Substitutions in a nanobody designed against a MORN repeat variant

The starting design is a 126-residue nanobody (VHH) that sits across the strands and adjoining loops of its target, a MORN repeat variant from Flavobacteriaceae. All structures and binding outcomes described here are computed predictions, with no experimental measurements behind them.

Target sequence: MKIVMSLGALLLTCMLSAQQPEPRMERVGEQVKATYYHDNGEIAQVGFYQDGKLHGEWKMYDNEGKKLAMGQYIEGVRTGKWFFWEADGLKEVDYEQNKISRVVKWNQGEAVVVNE

Starting design: QVQLVESGGGPVEAGGSLRLSCAASGRTDSIKVMAWFRQAPGKEREFLSVLYWETGFTSIADSVKGRFTMSRDPAKITVYLQMNGLKPEDTAVYYCAASRYPIFIYDTSEDEYDDWGQGTQVTVSS

The predicted pose of the binder on its target:
Amino acid sequence: MKIVMSLGALLLTCMLSAQQPEPRMERVGEQVKATYYHDNGEIAQVGFYQDGKLHGEWKMYDNEGKKLAMGQYIEGVRTGKWFFWEADGLKEVDYEQNKISRVVKWNQGEAVVVNE
Amino acid sequence: QVQLVESGGGPVEAGGSLRLSCAASGRTDSIKVMAWFRQAPGKEREFLSVLYWETGFTSIADSVKGRFTMSRDPAKITVYLQMNGLKPEDTAVYYCAASRYPIFIYDTSEDEYDDWGQGTQVTVSS
């Protein structure tokens, strides 16, 4: 439902609360592409659903558009290689059926295998 | 290790409101995500909401959207669950959980949460 408000009413609404914009849902074949937003309008997360489950590539961003995480699902199950951008470097995580099988942390171009 | 302590539960009449708190202590600098779950007697634990600590981004499960809201105290490592319009079916033990990894919205896998609170009982009477 689309509500048309006067300028004065819109300004009052904004002053009373800051709200995350509504997600954008877009049908793409058998999948739904979903985009979620921070309250400042920048993209927070984007990914796909298939049959109501997380599916395909998913990406997460901070309030300034900087990547925080990227990975993928098959029918709601984490699989393959995932990336987590941390303050002290990039963490690369391999998932097998939702379980971590390997962790590599990259600090200034040097890889360190970390079993977590 | 992060320790999580929930509070604010108790008895409440249908239609009423409660505000739950979850205070974190210990190695709180590792927290990326905090979440609320609940477990009614004889049922599996149900995801309710998630908050991304660095950004403040939140999401709430469809089953309680419009009635429950998750928030945080930016000055403390504390999250809240505001519960309005409570119904008898909201009766459950409410749990706080935390993770050192970002978790995508609606990924409700409990295994991704590293630390859990002991829970606080909410009992909604008619």

Residues are numbered sequentially along each chain, not by an antibody scheme. In the binder's CDR3, Y101, P102, F104 and I105 lie on a largely aromatic surface that includes target Y36, W58, M60, W82 and F84. On either side of this segment, binder R100 pairs with target E116, and binder D107 and E112 pair with target R78. In CDR2, Y52 hydrogen-bonds to target Q45, T55 rests against target loops, and F57 lies among target Q20, Y36, Y37 and A44. Binder T58 makes a backbone hydrogen bond with target Q20, while binder E54 sits near the like charge of target D62. Each mutant is compared with the working design, the best one found up to that point.

Mutant 1. I105M, in CDR3, is predicted to destabilize the complex greatly. Isoleucine lies against target Y36, Q45 and W58. Methionine retains the backbone hydrogen bond with Q45 but packs only against Y36, and the salt bridge from binder D107 to target R78 disappears. A long, flexible side chain probably fits this site less well than a compact, branched one.

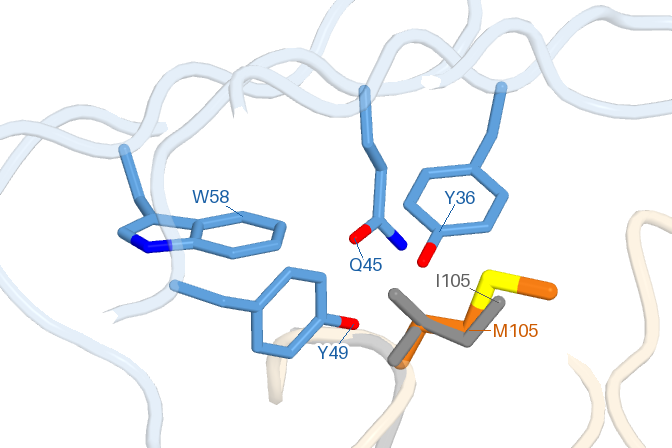
I105M is shown with target Y36, Q45, Y49 and W58, with the old side chain in gray, the new one in orange and the target residues in blue. Here and below, any dashes link polar atoms that lie close in one sampled model; the text goes by what most predictions agree on, which may be fewer bonds.

Mutant 2. Y101L, also in CDR3, underperforms by a wide margin in silico. Tyrosine contacts target F84, K91 and I100 and hydrogen-bonds to target E116, whereas leucine reaches only F84. Binder F57 gains target H38, but binder I105 and D107 lose their packing against target W58 and Y73, respectively. Hydrophobic character alone appears unable to replace a ring with a polar tip.

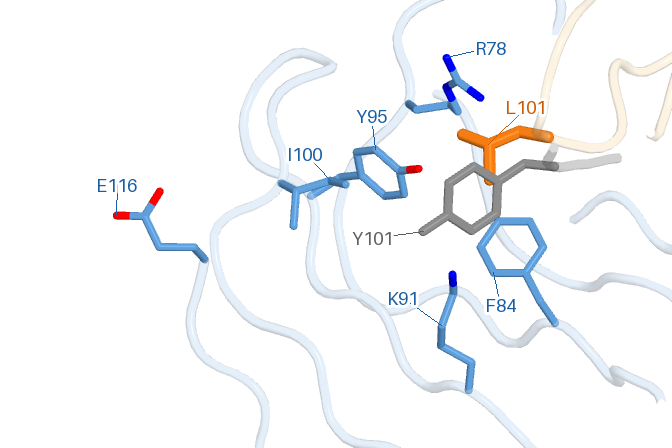
Y101L is shown among target R78, F84, K91, Y95, I100 and E116.

Mutant 3. Y101E is predicted to be severely damaging. The mutant cannot be placed reliably on the target, so its contacts are unknown. The substitution removes the ring that lies on target F84 and I100, and it would bring a negative charge toward target E116. Either effect could outweigh any attraction to target K91.

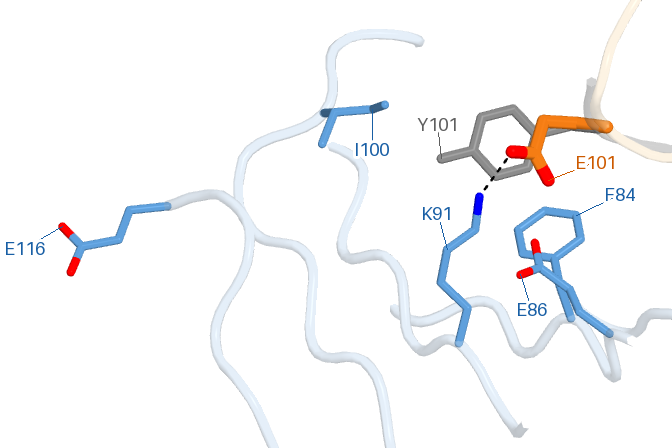
Y101E is shown with target F84, E86, K91, I100 and E116.

Mutant 4. P102W, in CDR3, is expected to reduce affinity. Tryptophan keeps the proline's contacts with target M60, A69 and F84 and adds L68. Binder K32 and Y106 also gain contact with target E86 and Y49, respectively. However, binder Y101 loses target K91 and binder I105 loses target W58. The bulky indole may fit only by shifting its neighbors, although the contacts alone do not settle the cause.

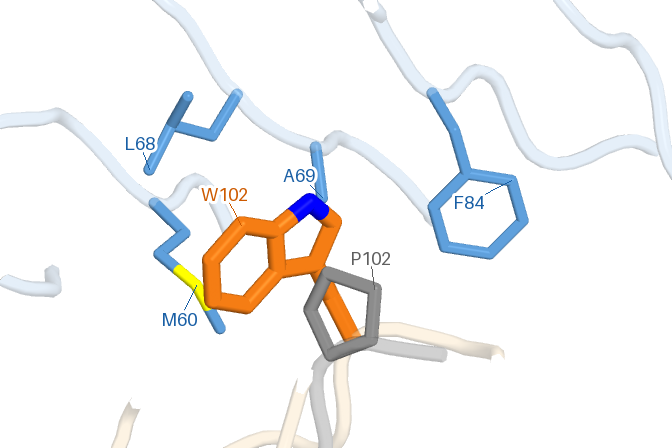
P102W is shown beside target M60, L68, A69 and F84.

Mutant 5. E112D shortens an acidic side chain late in CDR3 and is predicted to destabilize the complex strongly. Aspartate still forms a salt bridge with target R78 but no longer packs against it, and binder T55 loses target N63. The shorter reach may worsen the geometry of the ion pair, but these modest changes do not fully explain so large a penalty.

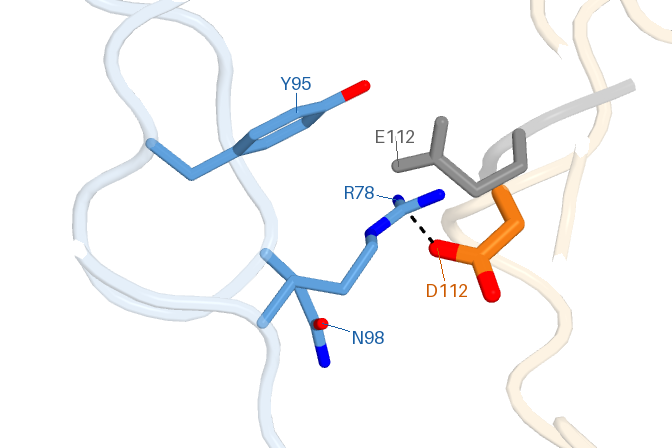
E112D is shown near target R78, Y95 and N98.

Mutant 6. Y101S is expected to reduce affinity sharply. Serine has a hydroxyl, as tyrosine does, but makes no persistent contact with the target. Packing is also lost between binder I105 and target W58, binder D107 and target Y73, and binder E112 and target R78. The hydroxyl presumably needs the ring to carry it out to target E116.

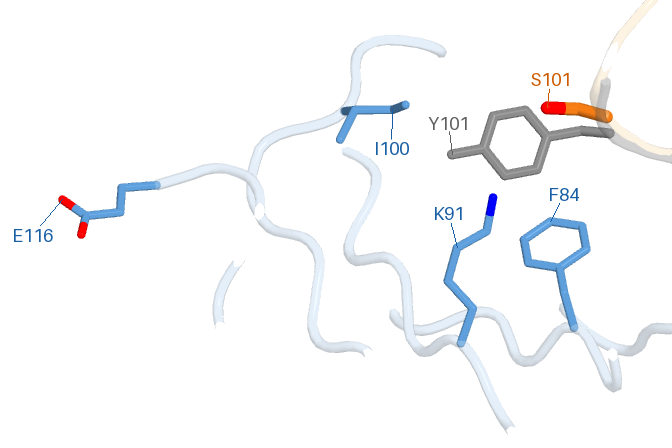
Y101S is shown with target F84, K91, I100 and E116.

Mutant 7. F104L, in the middle of CDR3, is predicted to be highly damaging. Phenylalanine is surrounded by target Q45, W58, K59, M60, A69, Y73 and W82, and with leucine no dependable binding arrangement emerges. This suggests that the ring is an anchor, filling an aromatic pocket that a smaller aliphatic group cannot fill.

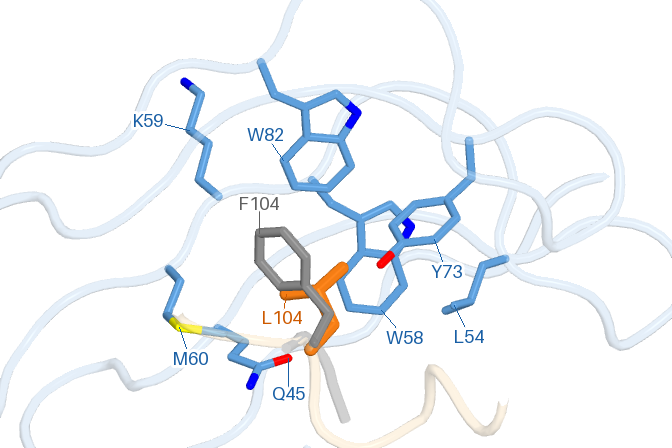
F104L is shown among target Q45, L54, W58, K59, M60, Y73 and W82.

Mutant 8. With Y101K, the binder underperforms heavily in silico. Lysine could in principle pair with target E116, but it gives up the tyrosine's contacts and lies against target R78, another positive charge. Binder F57 gains target H38, while binder T55, I105 and D107 all lose some packing. Repulsion probably adds to the cost of removing the ring.

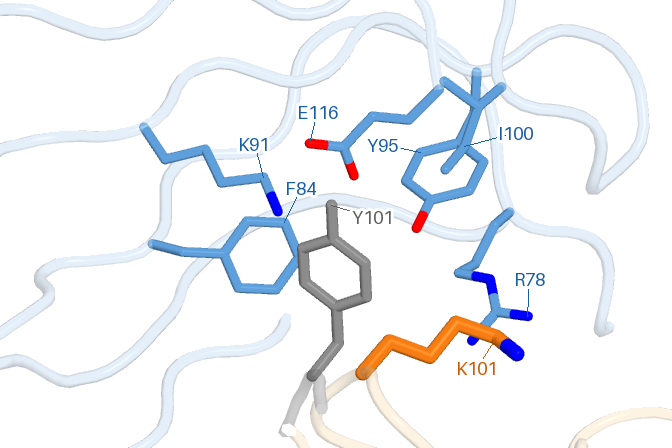
Y101K is shown with target R78, F84, K91, Y95, I100 and E116.

Mutant 9. I105V is predicted to stabilize the complex and is carried into the working design. Valine gives up target W58 but preserves packing against target Y36 and Q45, along with the backbone hydrogen bond. Binder F57 gains target H38, and framework K65 forms a salt bridge with target E22. Methionine also loses W58 yet has the opposite outcome, so β-branching and a close fit against Q45 seem to matter more than that contact.

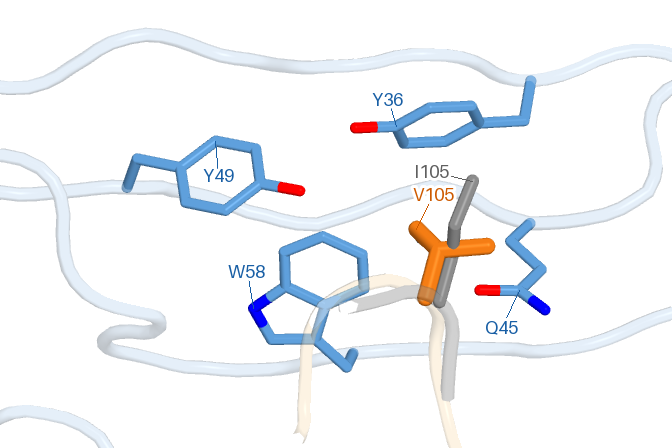
I105V is shown beside target Y36, Q45, Y49 and W58.

Mutant 10. T55I, in CDR2, is expected to reduce affinity greatly. Threonine touches target H38, D62 and N63, whereas isoleucine keeps only D62, and nearby binder F57 loses target Y36 and Y37. Binder E54 is no longer close to target D62 and binder Y106 gains target Y36, but these changes do not compensate. A larger nonpolar group likely suits these polar loops poorly and displaces CDR2.

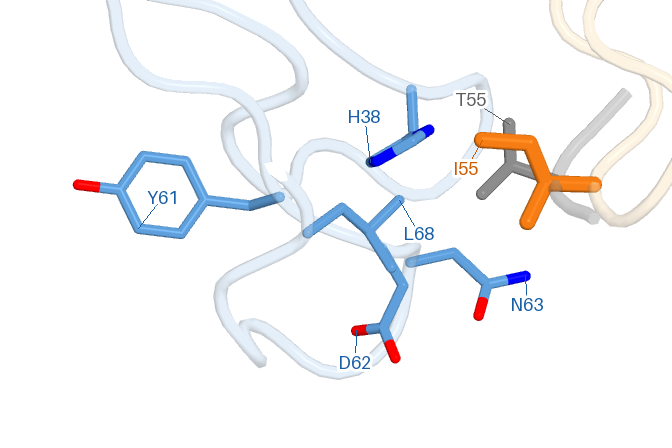
T55I is shown with target H38, Y61, D62, N63 and L68.

Mutant 11. F57Q, also in CDR2, is predicted to destabilize the complex severely. In the working design, the ring contacts target Q20, Y36, Y37, H38 and A44. With glutamine, the position of the binder is too uncertain for contacts to be assigned. A polar amide is probably a poor replacement for the nonpolar surface that covers this patch.

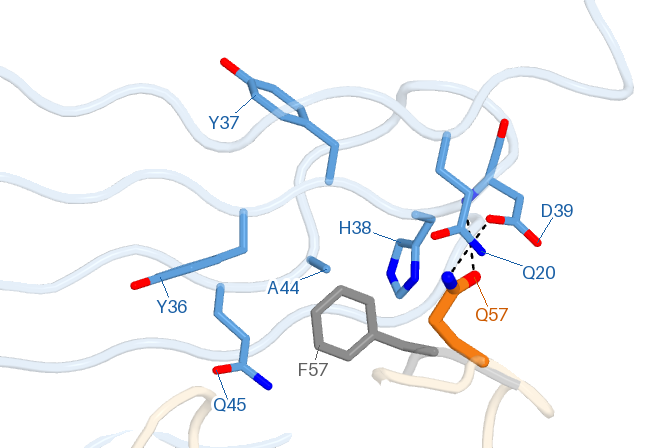
F57Q is shown among target Q20, Y36, Y37, H38, D39, A44 and Q45.

Mutant 12. D107L, in CDR3, is predicted to be very damaging. Aspartate lies against target Y73, hydrogen-bonds to it and pairs with target R78. Leucine's side chain can make neither polar interaction, and the mutant yields no trustworthy model of the complex. These interactions may hold the loop in place beside binder F104, though this substitution cannot separate their contributions.

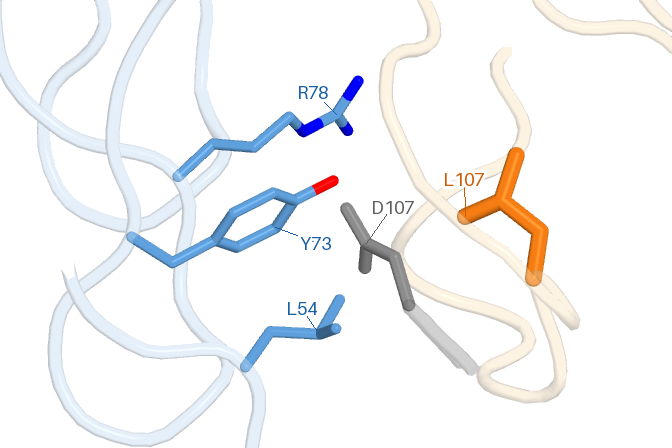
D107L is shown near target L54, Y73 and R78.

Mutant 13. F104P underperforms drastically in silico. As with leucine at this position, no well-defined bound state is found. Proline removes the aromatic ring from the pocket lined by target W58, M60, Y73 and W82, and it also restricts the backbone. The missing aromatic ring is the simplest explanation that covers both mutants.

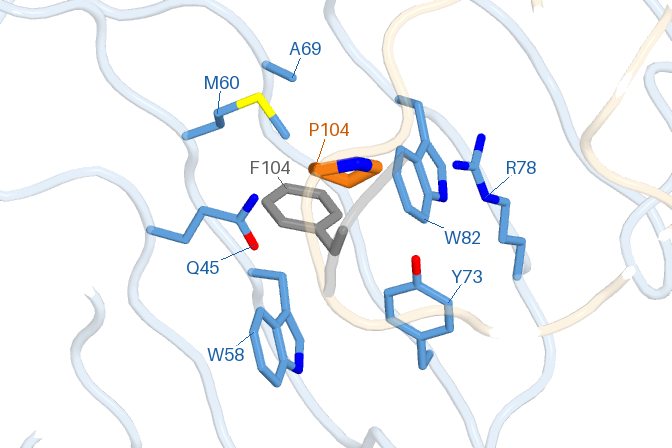
F104P is overlaid on the earlier design's pose, with target Q45, W58, M60, A69, Y73, R78 and W82.

Mutant 14. P102Y is expected to enhance affinity and joins I105V in the working design. Tyrosine keeps the packing against target M60, A69 and F84, as well as a backbone hydrogen bond with target R78 that proline also makes at this stage. It extends to target L68, and binder Y106 gains target Y36. Tryptophan reaches L68 too, so the benefit may lie in doing so without disturbing neighboring contacts. The comparison is imperfect because the tryptophan mutant lacks I105V.

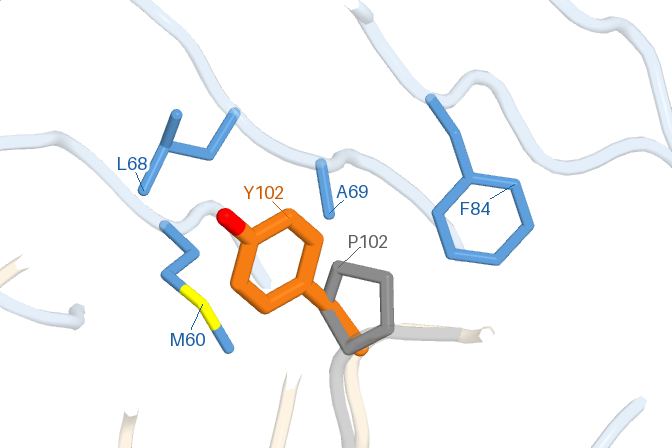
P102Y is shown beside target M60, L68, A69 and F84.

Mutant 15. Y106G, in CDR3, is predicted to be advantageous and is also carried forward. The tyrosine's contact with target Y36 disappears, and glycine only grazes target Y49 and L54. Binder D107 now rests against L54 but loses its salt bridge with target R78, and binder F104 loses target Q45. These contacts do not readily explain the gain. One possibility is that glycine allows a less strained turn in the loop.

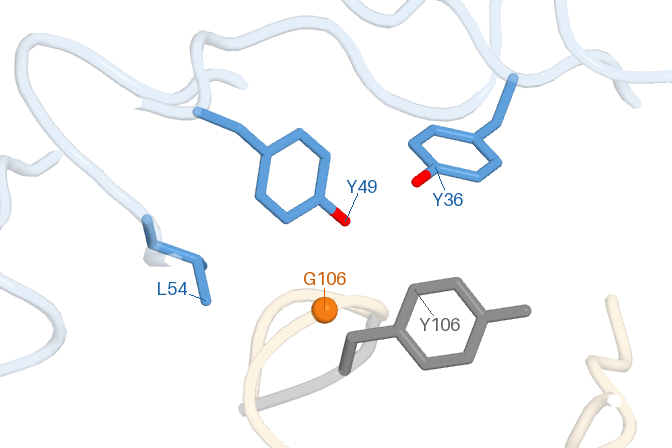
Y106G is shown with target Y36, Y49 and L54.

Mutant 16. Y52M, in CDR2, is predicted to be tolerated, with essentially no net change, and is not adopted. Methionine keeps the tyrosine's contact with target M60 but lacks its hydrogen bond to target Q45. Binder F104 regains Q45 and binder D107 again pairs with target R78, while binder F57 loses target H38. The hydrogen bond appears either dispensable or offset by the recovered contacts.

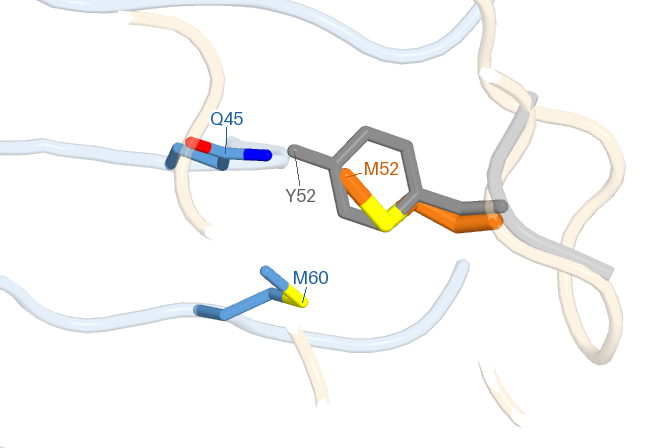
Y52M is shown beside target Q45 and M60.

Mutant 17. F57L is expected to leave affinity about the same, and the working design keeps phenylalanine. Leucine retains target Q20 and A44 but not Y36, Y37 or H38. Binder F104 recovers target Q45 and binder D107 recovers its salt bridge with target R78, while binder R100 loses its pairing with target E116. Taken together with F57Q, the result suggests that this position needs hydrophobic character more than aromaticity.

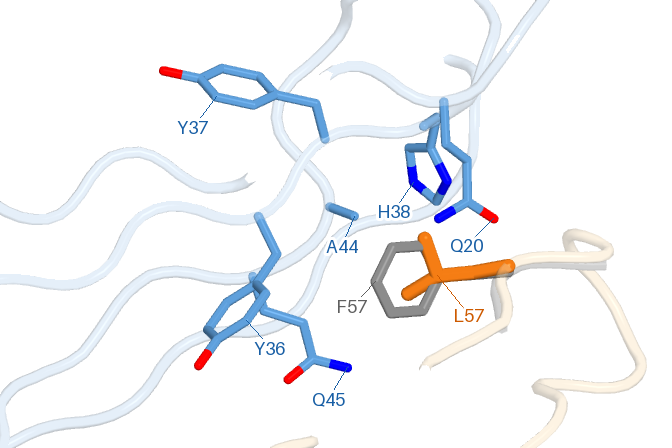
F57L is shown among target Q20, Y36, Y37, H38, A44 and Q45.

The best design overall is mutant 15, which combines I105V, P102Y and Y106G, all in CDR3. It far outperforms the starting design in silico, and its interface is predicted with confidence.

Final design: QVQLVESGGGPVEAGGSLRLSCAASGRTDSIKVMAWFRQAPGKEREFLSVLYWETGFTSIADSVKGRFTMSRDPAKITVYLQMNGLKPEDTAVYYCAASRYYIFVGDTSEDEYDDWGQGTQVTVSS

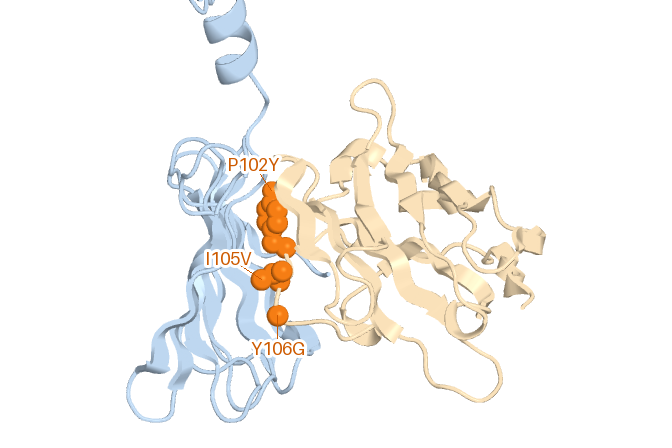
The whole final complex is shown with the target in pale blue, the binder in pale orange and the side chains that differ from the start as orange spheres.

Against this target, the predictions favor a CDR3 that lays aromatic rings on the exposed face of the strands. Binder F104 occupies the pocket formed around target W58, M60, Y73 and W82, and binder Y101 covers target F84 and I100 while hydrogen-bonding to E116. None of the nonaromatic replacements tried at either position is predicted to be tolerated. Nearby, fit appears to count for more than bulk: the preferred residues are tyrosine at binder position 102, reaching target L68, a small branched valine at 105, against target Y36 and Q45, and glycine at 106.

Around this core, the predictions favor keeping binder D107 for its hydrogen bond to target Y73, binder E112 for its reach to target R78, and the small, polar binder T55 against target H38, D62 and N63. Other CDR2 positions allow some latitude, with tyrosine or methionine at 52 and phenylalanine or leucine at 57. The binder changes to avoid, according to the predictions, are loss of the ring at 101 or 104, tryptophan at 102, methionine at 105, a larger aliphatic group at 55 or 107, a polar amide at 57 and a shorter acid at 112.